Student: The target is a putative leucine-rich repeat domain, L domain-containing protein from core genistoids.

Target sequence: MSETNFQLPNECWELVFTFLNHQNHNLKPLSLVSKQFLFITNNLQSSLTISDQTLPHLPLLFSRFPKLQSLTLTRFSGDLHALLNQISQSSLSINSLHIRSCTTISADGFRVFGKKMKTLKSLTCSSVDSPTVSDLLLISECLPFLEELEIGSFRLKYSNKRRLI

Starting binder: RRRRKRRRRRIRRKFEKRIKKLLEKAQKEANEVLDEKAKEKGKEPVKIDLEYDFDKVKIENEDDLNSEVADLEELLAALLKKLR

Predicted structure:
């Protein structure tokens, strides 16, 4: 008699869970089965939405979900510069940042963030009340590996991964 | 009624046509500048694509249309100035 299904290597379970995740199955019930399954499902979490309510818990959330690729900021009234600095000091390597309800753009915040988060390929800012053109161009300068920049309805994409702007 | 829906559809199509024309012109000019700079440096040119997400904007009247077009024109003019 064998219990081999529960003794499979993590890599095998990751393939199964990745397939289920692609089919939009909820992985939460699997995370409750064992420490092994919790570890695997945490490593499959690719996105996190941050709000004022989640801010006190960010260090825990970043350690729990080490493979995050995308962060979305929503209903955020705090200091964007401080948040960008906190993300840049984490061990995360995100490729996408979505900022909703952005009222100000911090050039210095993005400059520090861009030096630390060279993996960032996409930045989206929605509901920007009065972005200046200089703010948009400065952000693109601070994030030299960025492949997509979207502010409001406008989007700029590069056909070559090398930055010229 | 149906007249309001027809009028909104007409304004929407006018808006989309004007935005696409602005983007096409600005993209052509920007890539020409980038081609010239790449030739001066002996490098392969980089191309850019300019896009507009029409689903993110609600255009209900001519004033909405004119305001969004003016904002985009200002942004595109500044982009071209920076590239030069």
């Amino acid at each position: 008699m064998s219990e081999t299904n529960f003794q499979l290597p993590n890599e095998c379970w990751e393939l199964v869970f990745t397939f289920l995740n692609h089919q939009n199955h909820n992985l939460k019930p699997l995370s409750l089965v064992s420490k092994q399954f919790l570890f695997i499902t945490n490593n499959l979490q690719s996105s996190l939405t941050i709000s004022d309510q989640t801010l006190p818990h960010l260090p825990l959330l970043f350690s729990r979900f080490p493979k995050l690729q995308s962060l979305t900021l929503t209903r955020f009234s705090g200091d964007l510069h401080a948040l960008l600095n906190q993300i840049s000091q984490s061990s995360l390597s995100i490729n996408s940042l979505h900022i909703r309800s952005c009222t100000t753009i911090s050039a210095d915040g993005f400059r520090v963030f861009g030096k630390k988060m060279k993996t960032l390929k996409s930045l989206t800012c929605s509901s920007v009340d009065s972005p200046t053109v200089s703010d948009l161009l400065l952000i693109s300068e601070c994030l030299p590996f960025l492949e997509e920049l979207e502010i409001g309805s406008f989007r700029l994409k590069y056909s070559n991964k090398r930055r010229l702007i | 009624r149906r007249r309001r829906k027809r009028r909104r559809r007409r304004i929407r199509r006018k808006f989309e046509k004007r935005i696409k024309k602005l983007l096409e012109k600005a993209q052509k000019e920007a890539n020409e500048v980038l081609d010239e700079k790449a030739k001066e440096k002996g490098k392969e040119p980089v191309k850019i694509d300019l896009e507009y997400d029409f689903d993110k904007v609600k255009i209900e009247n001519e004033d909405d249309l004119n305001s969004e077009v003016a904002d985009l024109e200002e942004l595109l003019a500044a982009l071209l100035k920076k590239l030069r």

Tutor: The structures and binding effects discussed here may be plausible, but all are computed, not measured.

Student: Binder strand residue K47 hydrogen-bonds with target S159, and L50 packs against target F154 and L156. How does K47T+L50D bind compared with the start?

Tutor: It is predicted to bind far more weakly, with no reliable placement. Burying aspartate against hydrophobic side chains is probably costly, though the substitutions aren't separated.

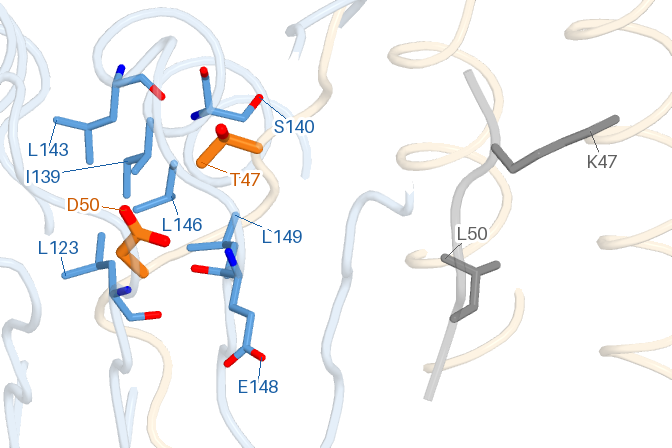
K47T+L50D overlaid on the earlier pose near target L123, I139 and L143, with old side chains gray, new ones orange and target residues blue. Each close-up shows one of several predicted models, with close polar atoms joined by dashes; the text goes by what most predictions agree on, which may be fewer bonds.

Student: V46 contacts target N160, while helix residue E74 grazes target V133. Would V46I+E74A be worth keeping?

Tutor: Not especially; predicted binding barely changes. I46 leans on target Y158 instead, and A74 remains peripheral.

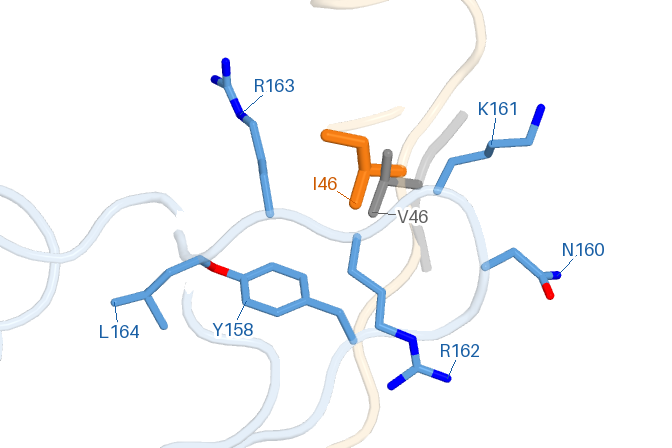
V46I with target Y158 and N160.

Student: E51 has a backbone bond and salt bridge with target R155, and L72, in the second helix, touches target F154. Would E51S+L72M mature affinity?

Tutor: Yes, predicted affinity rises greatly, making this the best design so far. S51 keeps the backbone bond, binder D53 takes over the salt bridge, and M72 still meets F154. Flexible methionine may fit that ring better, but either substitution could be responsible.

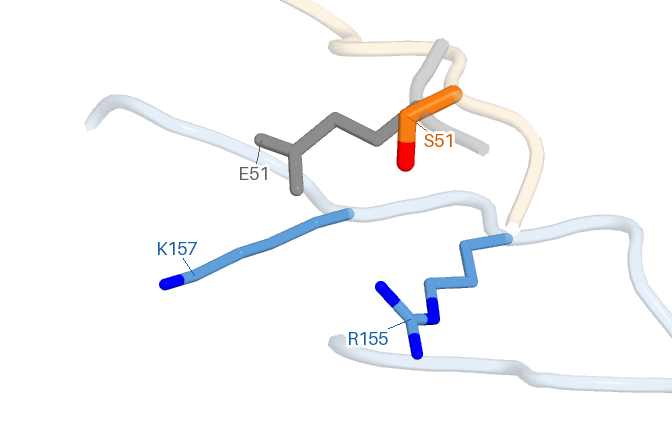
E51S with target R155 and K157.

Student: I48 rests on target L156 and Y158. Loop residue K56 pairs with target E150 and contacts G152 and S153. What's the effect of I48A+K56R?

Tutor: Neutral, as predicted. A48 loses L156, while R56 keeps E150 and bonds to the target's S126 backbone. A loss and a gain may cancel.

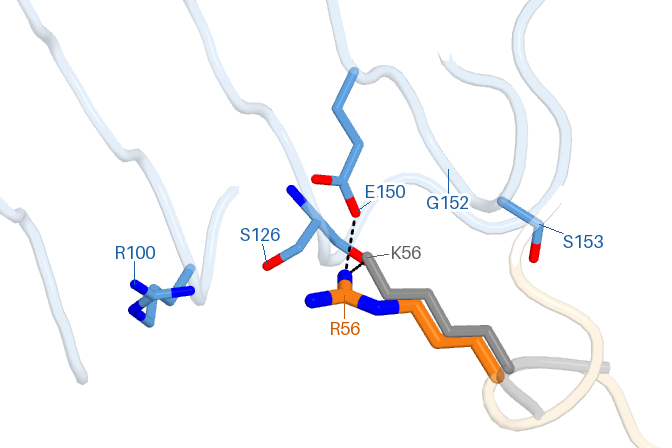
K56R with target S126, E150 and G152.

Student: P45 skims target N160, D49 pairs backbones with target K157, and E74 now touches target V133. How does P45K+D49F+E74K compare?

Tutor: It probably underperforms the best design so far by a wide margin. F49 keeps the pairing and adds target S159, K45 stays marginal, and K74 loses V133. These small shifts don't explain the drop.

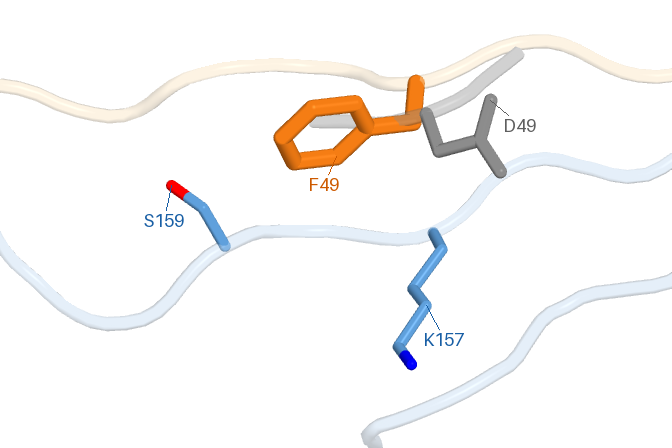
D49F with target K157 and S159.

Student: K43 hardly reaches target I165, K56 holds target E150, and helix residue L79 packs against target L156. How does K43E+K56L+L79I bind?

Tutor: Far more weakly in the prediction, without a dependable pose. Leucine cannot form the salt bridge, and isoleucine's branching may disturb helix packing, but the cause is unresolved.

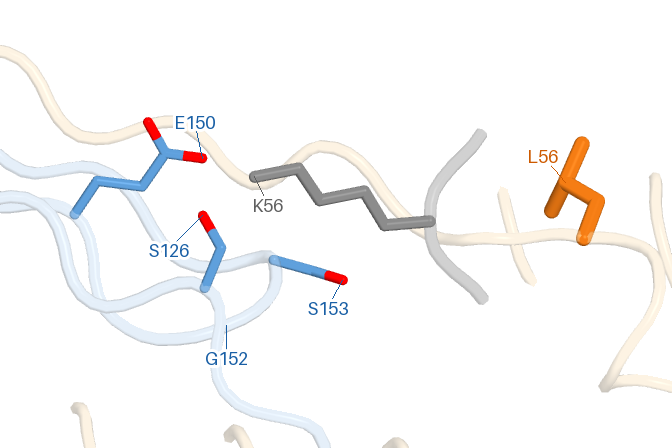
K56L overlaid on the earlier pose, with target S126, E150 and S153.

Student: L23, in the first helix, touches target F154, and D49 pairs with target K157. Is L23K+D49E worth adopting?

Tutor: No, predicted binding declines sharply, and no convincing complex emerges. D49E is chemically mild, so the likelier problem is lysine's charge in a hydrophobic cluster.

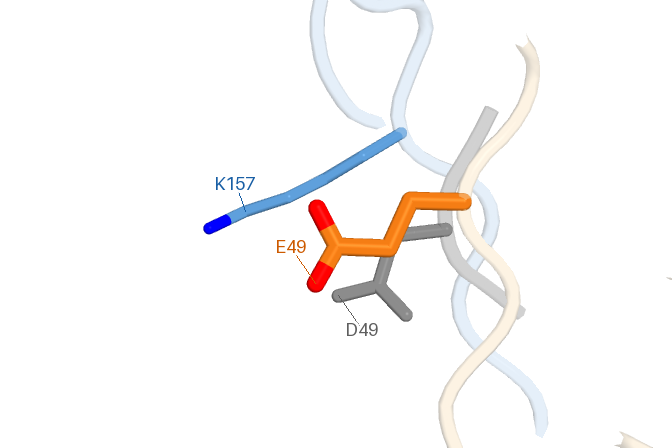
D49E with target K157.

Student: In the second helix, D71 has no lasting target contact, while L75 meets target L136 and F154. Is D71N+L75I affinity-maturing?

Tutor: Yes, predicted affinity improves, and this becomes the best design so far. N71 bonds to the target's P131 backbone, plausibly because its amide can donate a hydrogen bond where aspartate cannot. I75 covers target P131, T132, V133 and F154. Both could contribute.

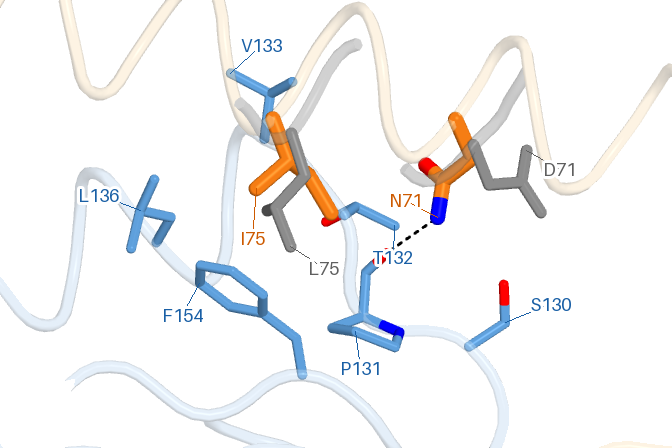
D71N+L75I with target P131, T132, V133 and F154.

Student: L34, in the first helix, contacts target Y158, and strand residue Y52 lies against target S153. What does L34F+Y52E do?

Tutor: Negative, and strongly so in the prediction, which finds no trustworthy pose. Phenylalanine may crowd Y158, or glutamate may fail to replace tyrosine's broad packing surface.

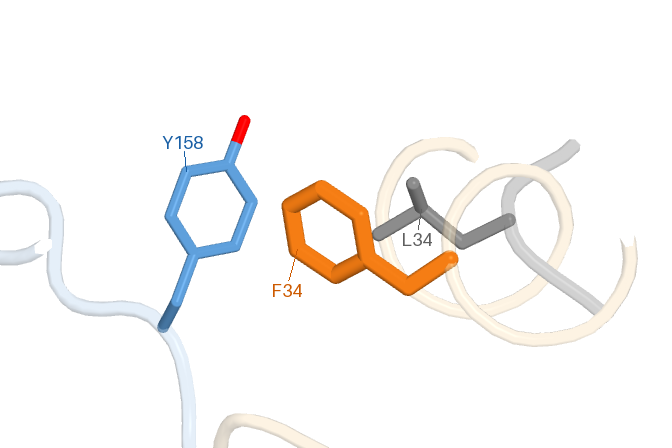
L34F overlaid on the earlier pose, with target Y158.

Student: P45 now lacks a steady contact, I48 touches target L156 and Y158, and L79 also touches L156. How do you rate P45Y+I48L+L79E?

Tutor: It probably falls far below the best design so far. Y45 reaches target K161 and L48 keeps both partners. E79 bonds to Y158 but puts a charge against L156, a plausible penalty, and binder I75 slips off target T132 and V133.

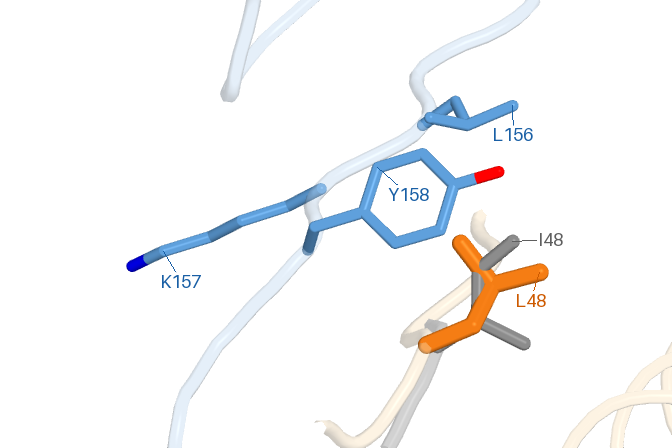
I48L with target L156 and Y158.

Student: K47 pairs backbones with target S159, I48 meets target L156 and Y158, and K56 bridges to target E150. How does K47E+I48V+K56L bind?

Tutor: About as tightly as the best design so far, by prediction. E47 and V48 preserve their contacts, and L56 loses the bridge. New contacts from binder D35, P45 and E47 to target K161 may compensate. So K56L need not be damaging in every setting.

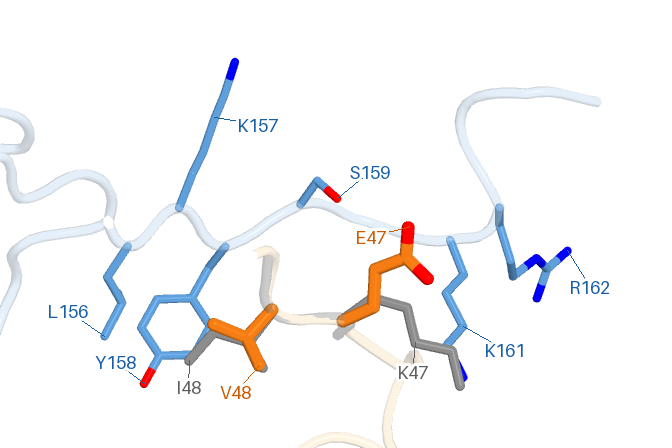
K47E+I48V with target L156, Y158, S159 and K161.

Student: V46 touches target Y158, N71 bonds to target P131, and helix residue L83 only brushes Y158. Would V46L+N71A+L83W be worth keeping?

Tutor: No, predicted binding declines. L46 keeps Y158, but A71 gives up the hydrogen bond. W83 reaches target L156 while binder I48 and L79 lose it. The missing bond or tryptophan's bulk could be the cause.

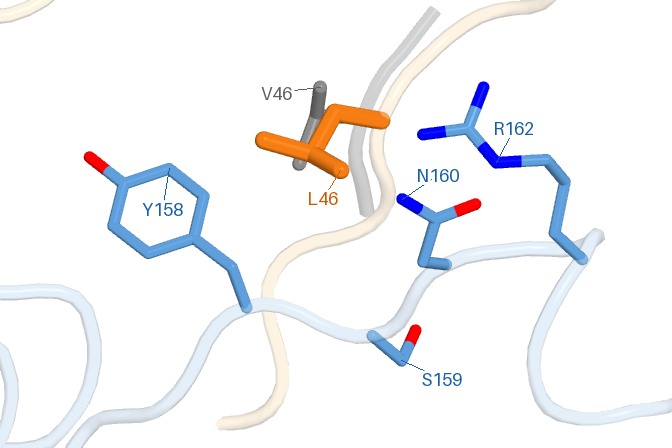
V46L with target Y158 and N160.

Student: Y52 packs against target S153, and K56 contacts target E150, G152 and S153. Would Y52R+K56Y mature affinity?

Tutor: No, it severely erodes predicted affinity, leaving the placement uncertain. Both variants that replace Y52 with a charged residue fare badly, suggesting the ring matters, though neither isolates it.

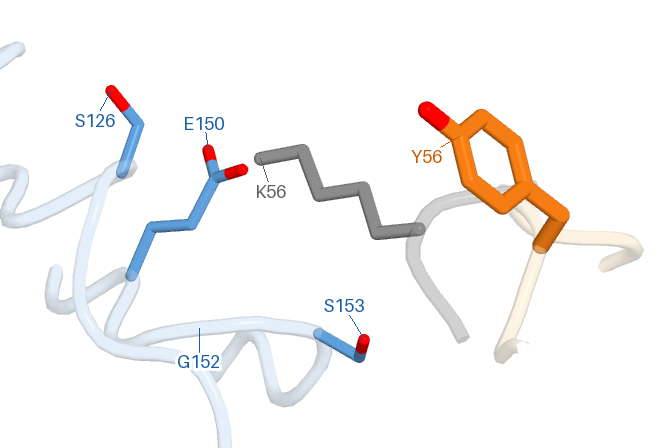
K56Y overlaid on the earlier pose, with target E150, G152 and S153.

Student: I75 covers target P131 through V133 and F154, L76 also meets F154, and L83 grazes target Y158. What's the effect of I75E+L76V+L83M?

Tutor: Strongly negative in the prediction. The binder shifts: E75 hydrogen-bonds to target S153, V76 nearly loses F154, and M83 lands on V133. Glutamate probably seeks polar partners, pulling the helix out of place.

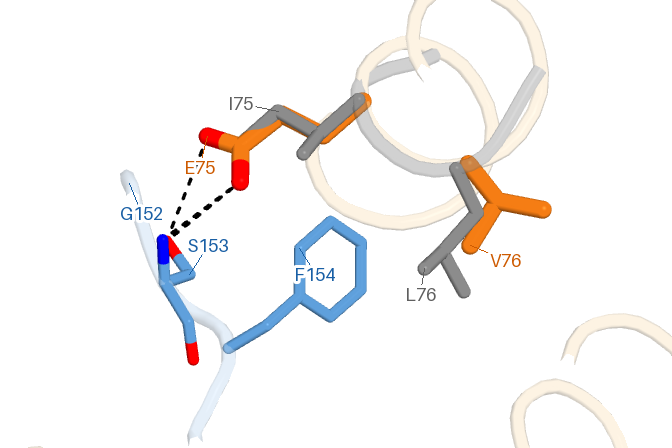
I75E+L76V with target G152, S153 and F154, the old binder overlaid on the new pose.

Student: K47 pairs with target S159, K56 bridges to target E150, and I75 spans target P131 through V133 and F154. How does K47T+K56R+I75V compare?

Tutor: It probably outperforms the best design so far, and takes its place. T47 adds a hydrogen bond to S159 and touches target K161. R56 bonds to the target's S126 and V128 backbones and bridges to D129, a network suited to arginine's several donors. V75 keeps P131 through V133. No single substitution can take the credit, but T47's presence here points toward L50D as the first variant's problem.

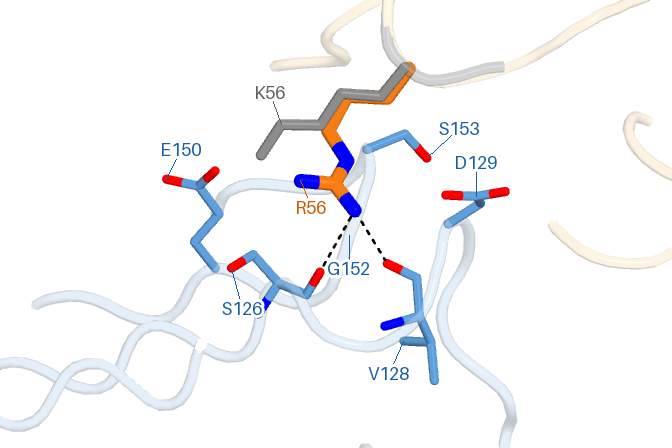
K56R with target S126, V128 and D129.

Student: V75 sits on target P131 through V133, and L76 on target F154. How does V75E+L76E bind?

Tutor: It is expected to bind far more weakly, with no credible pose. Two adjacent carboxylates would probably shed water for little return on this largely nonpolar patch.

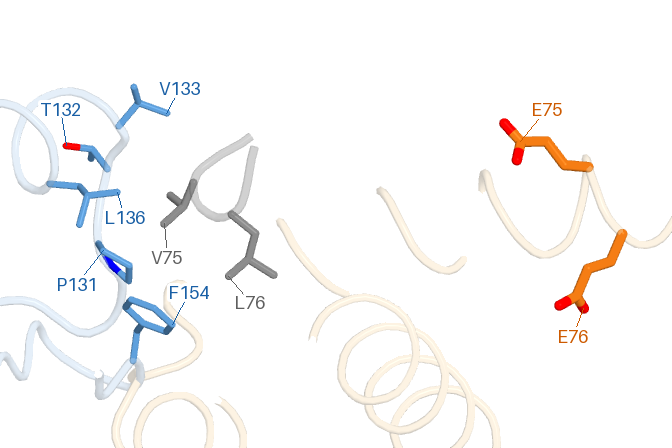
V75E+L76E overlaid on the earlier pose, with target P131, V133 and F154.

Student: D49 pairs backbones with target K157, and helix residue E68 hydrogen-bonds to target S130. Is D49T+E68R worth adopting?

Tutor: Not especially; predicted binding hardly moves. T49 keeps the pairing. R68 gains a salt bridge to target D129 as binder R56 loses it, apparently an even trade.

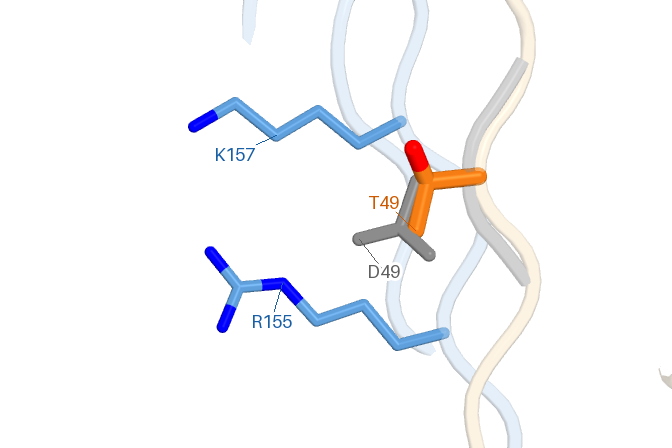
D49T with target R155 and K157.

Student: Which design is best overall?

Tutor: The one from K47T+K56R+I75V, predicted to bind far better than the start. Altogether it carries K47T+E51S+K56R+D71N+L72M+L75V.

Final sequence: RRRRKRRRRRIRRKFEKRIKKLLEKAQKEANEVLDEKAKEKGKEPVTIDLSYDFDRVKIENEDDLNSEVANMEEVLAALLKKLR

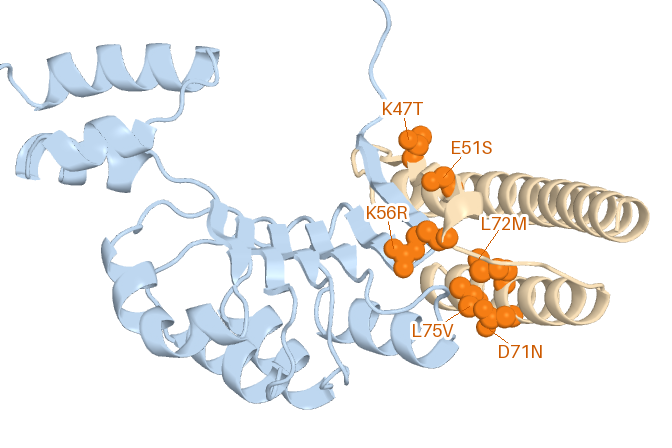
The final complex, with the target pale blue, the binder pale orange and side chains that differ from the start as orange spheres.

Student: What does this target want from a binder?

Tutor: The predictions favor a binder strand, spanning positions 45 to 53, that pairs backbones with target S153 through K161. Small polar residues suit binder positions 47 and 51, and aspartate or threonine suits 49.

They also favor hydrophobic cover for target F154, L156 and Y158, from binder L23, L34, I48, L50, M72, L76 and L79, with valine or isoleucine at 75 against target P131 through V133. Around the rim, the preferred binder has tyrosine at 52 beside target S153, arginine at 56 reaching target S126, V128 and D129, and asparagine at 71 bonding to target P131.

Above all, they disfavor charges at binder positions 23, 50, 52, 75, 76 and 79. Every variant with one fares far worse, although each carries other substitutions too.